# Reading a Nanobody Interface, One Edit at a Time

The target is a DUF4258 domain-containing protein from Algoriphagus. Every structure and every outcome here is computed, so a better or worse binder means a predicted change in binding, not one measured at the bench.

Target sequence: MDFDFSIHSLEQMTSRGITNSQVIEVLKNPDQVIKESEVSDIEVYQSIFKNIQGGNYMIRVFVNRTKNPKLVVTVYKTTKVFKYWQNEGNL

Starting nanobody, numbered straight through from its first residue: QVQLVESGGGLVQPGGSLRLSCVDSRSLDSDDEKNWYRQAPGKERELVAALGLLMSPKYADSVKGRFTISRDNAKNTVYLQMRDLKPEDTAVYYCNLELANFGLEDPWGQGTQVTVSS

In silico complex, binder last:
Amino acid sequence: MDFDFSIHSLEQMTSRGITNSQVIEVLKNPDQVIKESEVSDIEVYQSIFKNIQGGNYMIRVFVNRTKNPKLVVTVYKTTKVFKYWQNEGNL
Amino acid sequence: QVQLVESGGGLVQPGGSLRLSCVDSRSLDSDDEKNWYRQAPGKERELVAALGLLMSPKYADSVKGRFTISRDNAKNTVYLQMRDLKPEDTAVYYCNLELANFGLEDPWGQGTQVTVSS
């Protein structure tokens, strides 16, 4: 599946120290894909990575799914993994 | 360094309304998440409302239906509209950003007092 990148997303990858290969890995093999509803324009592809100190961080890739190819709108990373991790099944 | 500045607090009667404002003069970075927290005396700080990046707002159960978080990008301002205020809403309210830049500490405002009393 092909994705385009907005100018904003490319600038933010540089400023936030997020590599092309990390984003491509998240887009190809996401740990989770989050959407608020079936009609939402935005899907969030997200995956957990290990930092050098052994802690976890999450890369979150925001995608506008109404574009063809789909458009990466922005990307950021966060140590607040539990805040954004969806429990599968919620049971 | 420029920081977050909250305003709009005050004394209000039960059932009243207030609108809190939080101005961020440092950046137009719309990717930061916007949060309101509150802290009552002797209690831990609690999340009240969150406006996630490109996602629907989230609220604490105790304020759902009464509080609304919103933003005005042209003014770099985040709002908390509080309606049907109750004595238990009495607290210092803090604005906070979760920065999209991973390596920086998230900024906090100094807080604004909201007191709900007869």
């Amino acid at each position: 599946m092909d994705f385009d990148f907005s100018i904003h997303s490319l600038e933010q990858m540089t400023s936030r120290g997020i590599t092309n290969s990390q984003v491509i890995e998240v887009l190809k093999n996401p740990d989770q894909v989050i959407k608020e509803s079936e009609v939402s324009d935005i899907e969030v592809y997200q995956s957990i990575f290990k930092n050098i100190q052994g802690g976890n961080y999450m890369i979150r890739v925001f995608v506008n799914r109404t574009k063809n190819p789909k458009l990466v709108v922005t990307v950021y990373k966060t140590t607040k993994v539990f805040k954004y991790w969806q429990n599968e099944g919620n049971l | 360094q420029v920081q977050l500045v909250e305003s709009g607090g005050g004394l209000v009667q039960p059932g009243g309304s207030l609108r809190l404002s939080c101005v961020d003069s440092r950046s137009l970075d719309s990717d930061d998440e916007k949060n309101w927290y509150r802290q009552a005396p002797g209690k831990e700080r609690e999340l009240v409302a969150a406006l996630g990046l490109l996602m629907s707002p989230k609220y604490a159960d105790s304020v759902k239906g009464r509080f609304t978080i919103s933003r005005d990008n042209a003014k770099n301002t985040v709002y908390l509209q509080m309606r049907d205020l109750k004595p238990e809403d009495t607290a210092v309210y803090y604005c906070n950003l979760e920065l999209a830049n991973f390596g920086l500490e998230d900024p906090w405002g100094q807080g604004t007092q909201v007191t709900v009393s007869s």

## Three loops on one surface

With S to T at position 30, G to R at position 52 and F to W at position 102, the association of this binder with the target is predicted to improve by a large margin. The edits fall in the first, second and third binding loops, in that order. T30 just brushes the target's H8, where S30 has no steady contact. R52 forms a salt bridge with the target's E36, where glycine has no side chain to offer. W102 lies against the same target residues as F102 did: Y57, K77, T78 and T79. Binder N101 also gains an H-bond to R16. The new charge pair with E36 is a likely contributor, but three edits arrive together and none can take the credit alone. This design becomes the parent, the one that later edits build on.

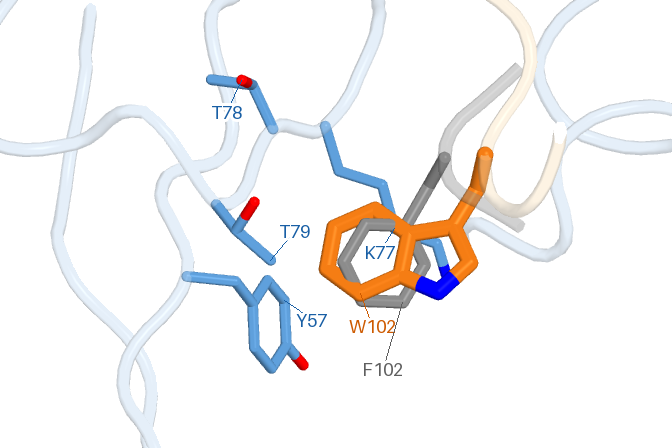
Close-up of F to W at position 102, with the old side chain in gray, the new one in orange and target residues Y57, K77, T78 and T79 in blue. Dashes in these pictures mark polar contacts in a single prediction; the discussion ignores those that don't recur across predictions.

The binder with R to H at position 52 is predicted to underperform the parent, and badly. In the parent, R52 pairs with E36. H52 gives up that salt bridge and rests on the target's F62 instead. Its neighbors shift too: L53 loses F62 and Y76, while M55 picks up V44 and F62. Histidine is shorter than arginine and mostly uncharged near neutral pH, so it probably makes a poor partner for E36. The parent keeps R52.

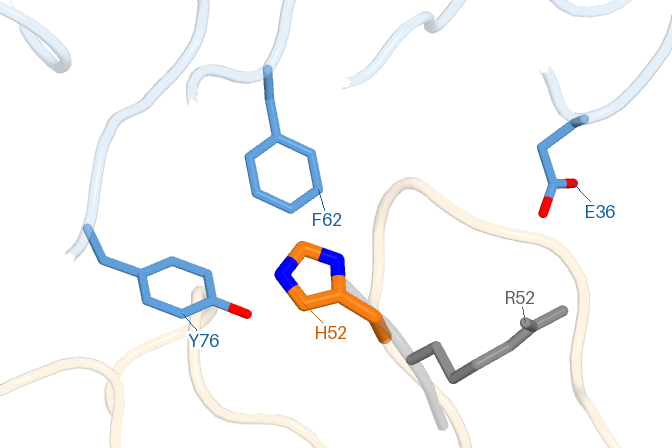
Close-up of R to H at position 52, with target residues E36, F62 and Y76.

## The first loop and the E36 corner

T to A at position 30, D to K at position 31 and S to G at position 56, together within the binding region, are predicted to disfavor binding to the target strongly. In the parent, D31 forms a salt bridge with R16 and H-bonds to H8 and T74. S56, in the second loop, H-bonds to E36 through both its backbone and its side chain. The variant has no reliable predicted arrangement, so its new contacts can't be read. One plausible problem is charge: K31 would bring a positive side chain to a spot where the target already has R16. Still, the edits can't be separated, and the parent stands.

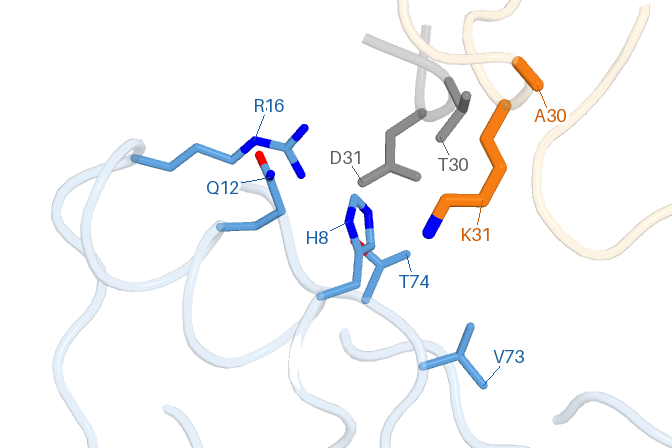
Close-up of D to K at position 31 and T to A at position 30, the variant laid onto the earlier design's pose, with target residues H8, Q12, R16, V73 and T74.

In comparison to the parent, the binder carrying M to N at position 55 shows a large predicted loss of affinity for the target. M55 sits in the second loop and lies against E36. N55 has no steady contact with the target at all. Asparagine is shorter and more polar than methionine, which probably costs the binder its hold here. The parent keeps M55.

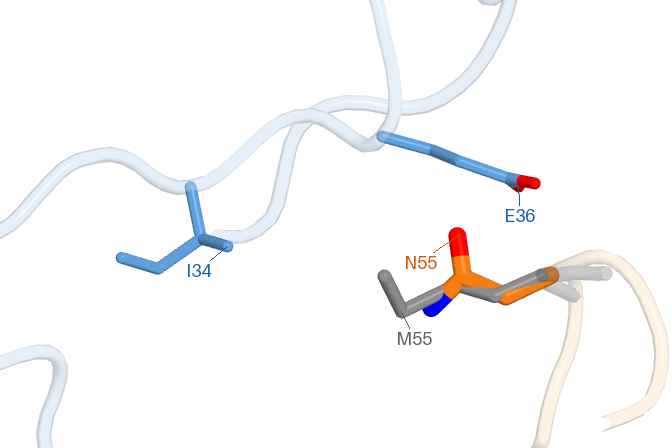
Close-up of M to N at position 55, with target residues I34 and E36.

Next, score the T to S variant at position 30; the predicted verdict is inconsequential, about level with the parent. Both side chains only graze H8. They are small, polar and alike, so a near tie is what we might expect. T30 stays in the parent.

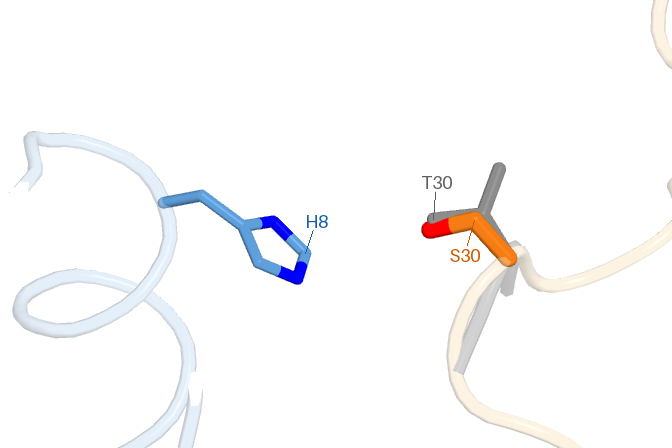
Close-up of T to S at position 30, with target residue H8.

M to F at position 55 leaves the binder a stronger binder, by prediction, and the gain is a plain one. M55 touches only E36. F55 keeps that contact and also reaches I34, I42 and V44, a greasy patch on neighboring strands of the target. The larger aromatic side chain probably covers more of that patch. F55 is carried forward, and this design is the new parent.

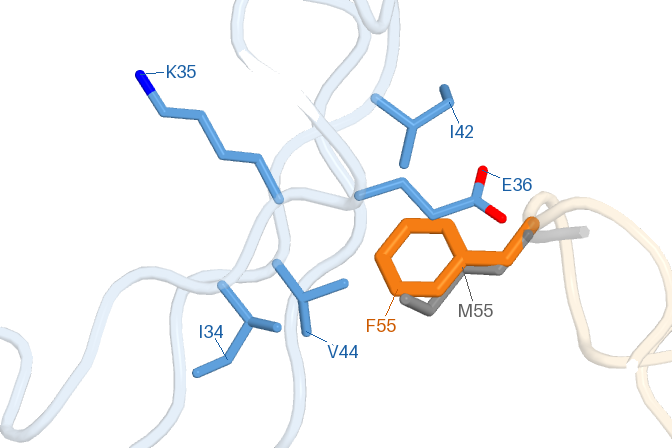
Close-up of M to F at position 55, with target residues I34, K35, E36, I42 and V44.

## Position 31, beside R16

With D to M at position 31, the association of this binder with the target is predicted to deteriorate sharply. The parent's D31 pairs with R16 and H-bonds to H8 and T74. M31 has none of that and lies against T74 and Y76 instead. Elsewhere, the backbone of A100 gains an H-bond to R16, but L54 loses V73 and E98 loses its salt bridge with K80. Methionine has no charge to answer R16, which likely matters most. D31 stays.

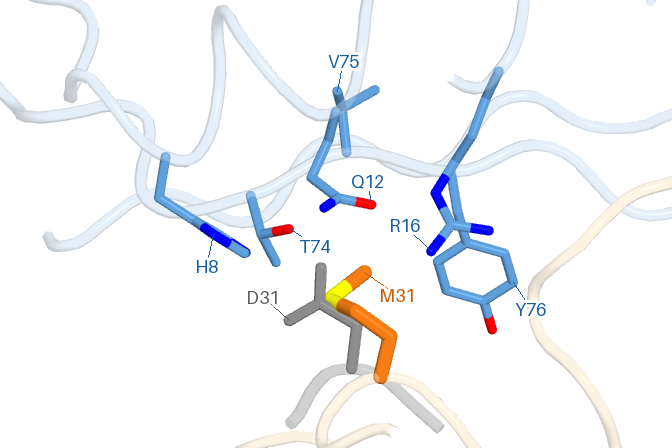
Close-up of D to M at position 31, with target residues H8, Q12, R16, T74, V75 and Y76.

The binder with D to S at position 31 is also predicted to underperform the parent by a wide margin. Serine is polar, and S31 does H-bond to R16. But the salt bridge is gone, and so are the H-bonds to H8 and T74. E33 now touches Y84, while L54 again loses V73. The inference is that polarity alone doesn't replace a negative charge beside R16. The parent is unchanged.

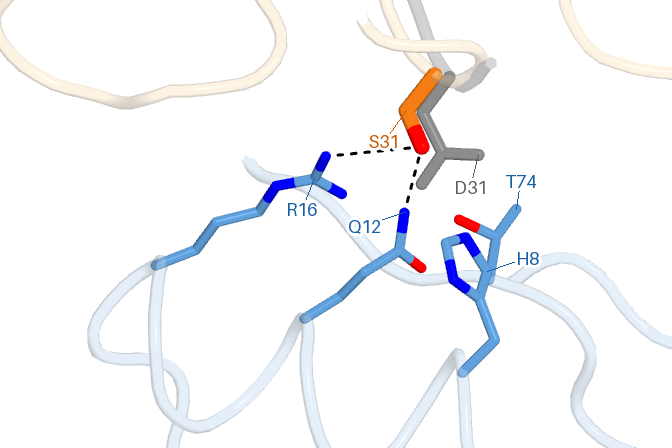
Close-up of D to S at position 31, with target residues H8, Q12, R16 and T74.

## The greasy stretch of the second loop

L to I at position 53, within the binding region, is predicted to disfavor binding to the target, a plain loss rather than a large one. Here the contacts explain little. I53 rests on F62 and Y76, just as L53 does. E98 gains contact with Y84, and D31 no longer packs against H8. The two side chains are equally greasy and differ in shape, so fit may be the issue, but that is a guess. L53 stays.

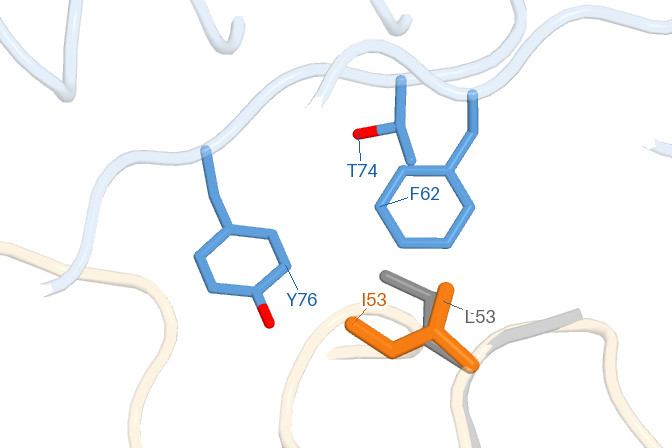
Close-up of L to I at position 53, with target residues F62, T74 and Y76.

In comparison to the parent, the binder carrying E to R at position 33, L to S at position 54 and F to I at position 55 shows a large predicted loss of affinity for the target. In the parent, E33 H-bonds to Y84, L54 sits against I42, F62 and V73, and F55 covers I34, E36, I42 and V44. No dependable structure comes out for the variant. Small, polar S54 is probably a poor match for the greasy residues that L54 touches, but the design can't tell us which edit does the harm. The parent holds its place.

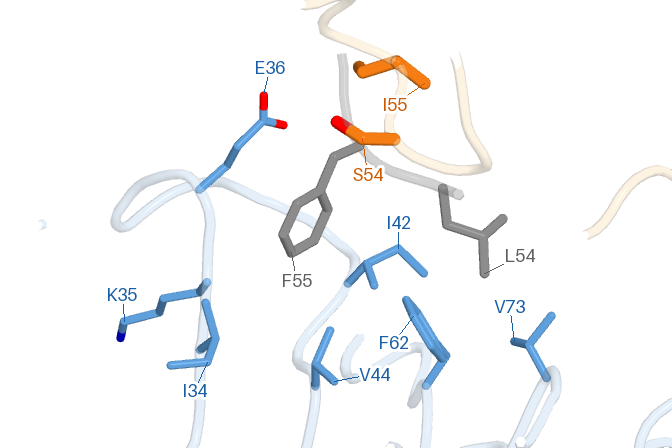
Close-up of F to I at position 55 and L to S at position 54, the variant laid onto the earlier design's pose, with target residues I34, K35, E36, I42, V44, F62 and V73.

## The third loop along K77 to K80

Now score the D to S variant at position 106; the predicted verdict is beneficial, a plain gain. On paper this edit gives something up: D106 has a salt bridge with K80, and S106 has no steady contact. E98 also loses its salt bridge with K80, E33 its H-bond to Y84, and W102 its contact with T78. In return, W102 forms backbone-to-backbone H-bonds with K77 and T79, and the backbone of A100 H-bonds to R16. Those new H-bonds may outweigh the lost charge pairs, though the contacts don't settle it. S106 is carried forward in a new parent.

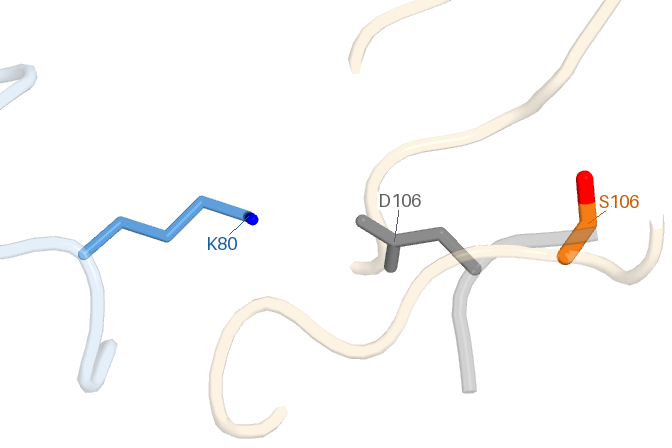
Close-up of D to S at position 106, with target residue K80.

G to S at position 103 leaves the binder a much weaker binder, by prediction. In the parent, G103 lies just within reach of K77, T78 and K80. S103 has no steady contact. Around it, partners trade places: E33 swaps its salt bridge with K83 for an H-bond to Y84, E98 swaps its H-bond to Y84 for a salt bridge with K80, and W102 regains T78. The backbone of A100 loses its H-bond to R16. Glycine has no side chain, so even a small one may be too much in this tight spot. G103 stays.

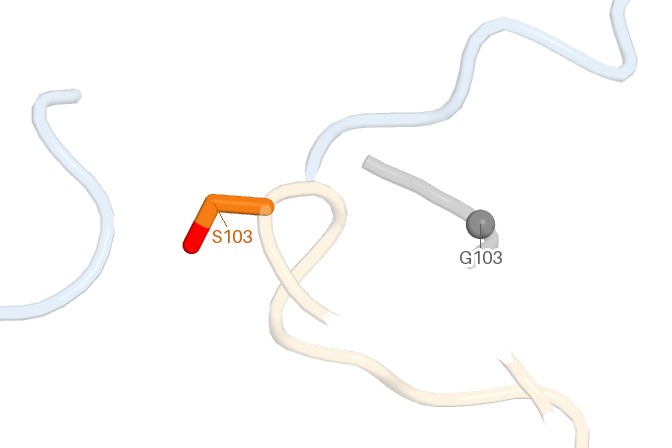
Close-up of G to S at position 103, the old binder laid onto the new pose, with no target residue close enough to be drawn.

## Edits spread across the second and third loops

With L to W at position 53, F to W at position 55 and W to H at position 102, the association of this binder with the target is predicted to deteriorate badly. W53 leaves F62 and Y76 for H8 and V73. W55 keeps I34, E36 and V44, adds K35 and loses I42. H102 keeps its backbone H-bonds to K77 and T79, but its side chain no longer covers Y57. R52 loses E36 and ends up near the target's R60, and those like charges probably repel. Which edit starts the trouble can't be said. The parent stays.

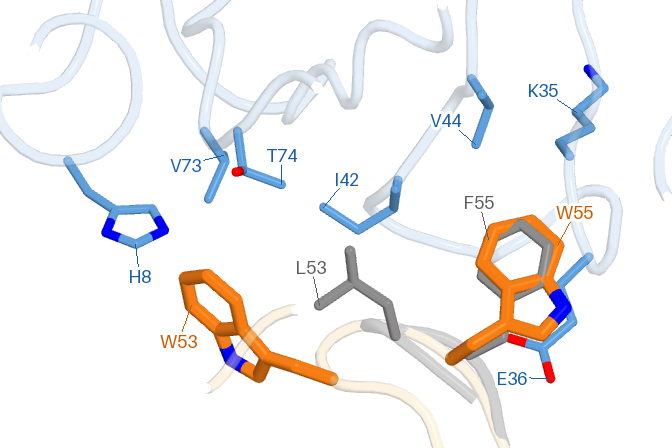
Close-up of F to W at position 55 and L to W at position 53, with target residues H8, K35, E36, I42, V44, V73 and T74.

The binder with L to F at position 53, F to I at position 55 and G to P at position 103 is predicted to underperform the parent by a wide margin. The variant's arrangement on the target is too uncertain to read, so we know only what is at stake: L53 on F62 and Y76, F55 on its greasy patch, and G103 close to the lysines. Isoleucine is smaller than phenylalanine and may cover less of that patch, but the edits remain tangled. The parent stands.

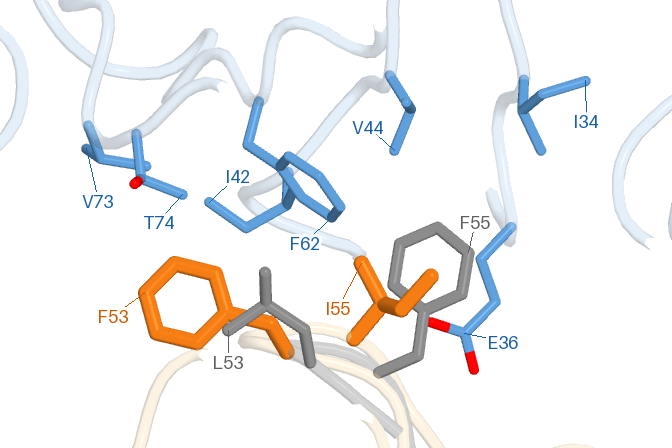
Close-up of F to I at position 55 and L to F at position 53, with target residues I34, E36, I42, V44, F62, V73 and T74.

## The acidic side of the first loop

D to L at position 31, within the binding region, is predicted to disfavor binding to the target strongly. The parent's D31 still has its salt bridge with R16 and its H-bonds to H8 and T74. For L31, no trustworthy placement emerges. Leucine is greasy and uncharged, so it can't pair with R16, and that is the likeliest cost. D31 stays.

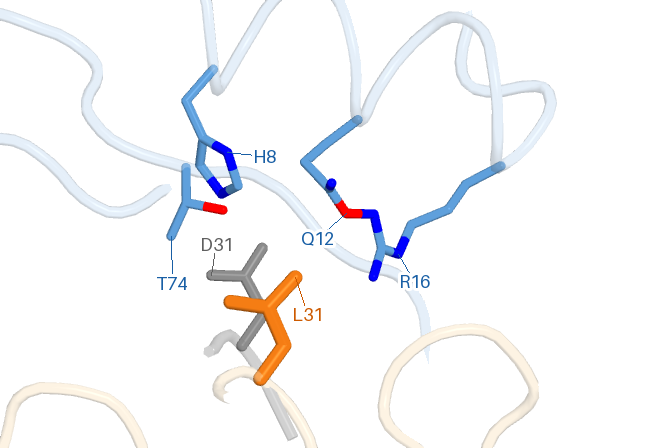
Close-up of D to L at position 31, with target residues H8, Q12, R16 and T74.

In comparison to the parent, the binder carrying D to G at position 31, E to K at position 33 and L to D at position 54 shows a large predicted loss of affinity for the target. The parent's E33 has a salt bridge with K83, and L54 rests on I42, F62 and V73. Again the variant's structure is unclear. K33 would set a positive charge near K83, which probably repels it, but the blame can't be divided among the edits. The parent is unchanged.

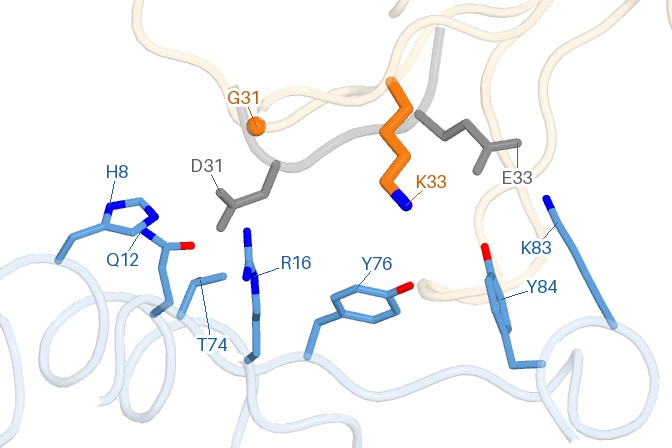
Close-up of D to G at position 31 and E to K at position 33, the variant laid onto the earlier design's pose, with target residues H8, Q12, R16, T74, Y76, K83 and Y84.

## The second loop at positions 52 and 53

Score the R to L variant at position 52; the predicted verdict is detrimental, by a plain margin. L52 has no steady contact, so the salt bridge with E36 is gone. E33 gains an H-bond to Y84 and E98 a salt bridge with K80, yet these don't make up the difference. An uncharged side chain likely wastes the chance to pair with E36. R52 stays.

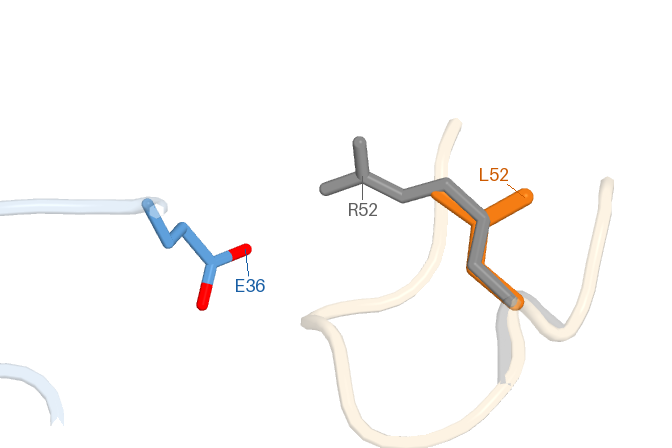
Close-up of R to L at position 52, with target residue E36.

L to Q at position 53 leaves the binder a weaker binder, by prediction, again a plain loss. Q53 still rests on F62 and Y76. Nearby, F55 loses I34 and the backbone of A100 loses its H-bond to R16. Glutamine is polar, so it probably suits greasy F62 less well than leucine does. The parent keeps L53.

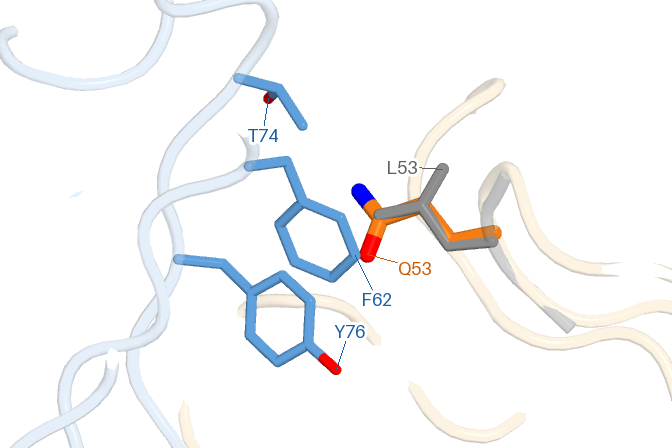
Close-up of L to Q at position 53, with target residues F62, T74 and Y76.

The overall best is therefore the design that took on S106. It carries T30, R52, F55, W102 and S106, and is predicted to bind far better than the start.

Best design: QVQLVESGGGLVQPGGSLRLSCVDSRSLDTDDEKNWYRQAPGKERELVAALRLLFSPKYADSVKGRFTISRDNAKNTVYLQMRDLKPEDTAVYYCNLELANWGLESPWGQGTQVTVSS

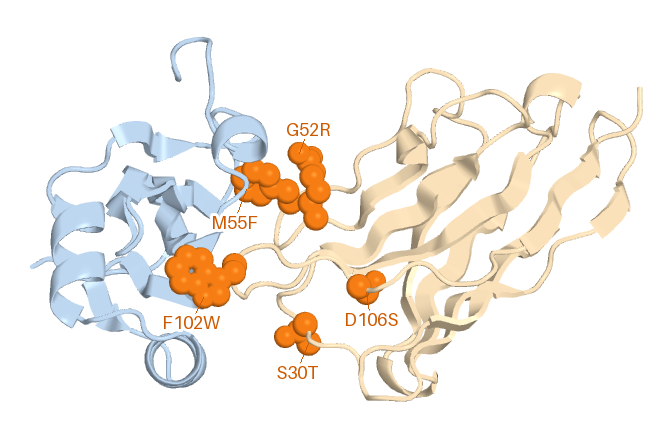
The whole final complex, with the target in pale blue, the binder in pale orange and the side chains that differ from the start as orange spheres.

## What this target wants from a binder

The predictions favor a binder that matches charge on the rim and grease in the middle.

At position 31, keep aspartate, facing R16, H8 and T74. Methionine, serine and leucine each cost a lot on their own. At position 52, favor arginine to pair with E36; histidine and leucine both lose ground. Glutamate at position 33 makes sense beside K83, though its replacements were only tried in company.

At position 55, favor a large aromatic. Phenylalanine beats methionine, and asparagine does badly. Tryptophan and isoleucine appear only in mixed designs, so they remain open. At position 53, leucine does better than isoleucine or glutamine. Leucine at 54 also fits its greasy neighbors, but it was never tested alone.

In the third loop, tryptophan at 102 covers Y57 and K77, though it arrived with other edits. Keep glycine at 103. At 106, serine is favored over aspartate, a reminder that losing a salt bridge isn't always a loss. Position 30 seems forgiving between serine and threonine.

What to avoid: removing the negative charge at 31, adding positive charge near R16 or K83, putting a small polar side chain at 55, and adding even a small side chain at 103.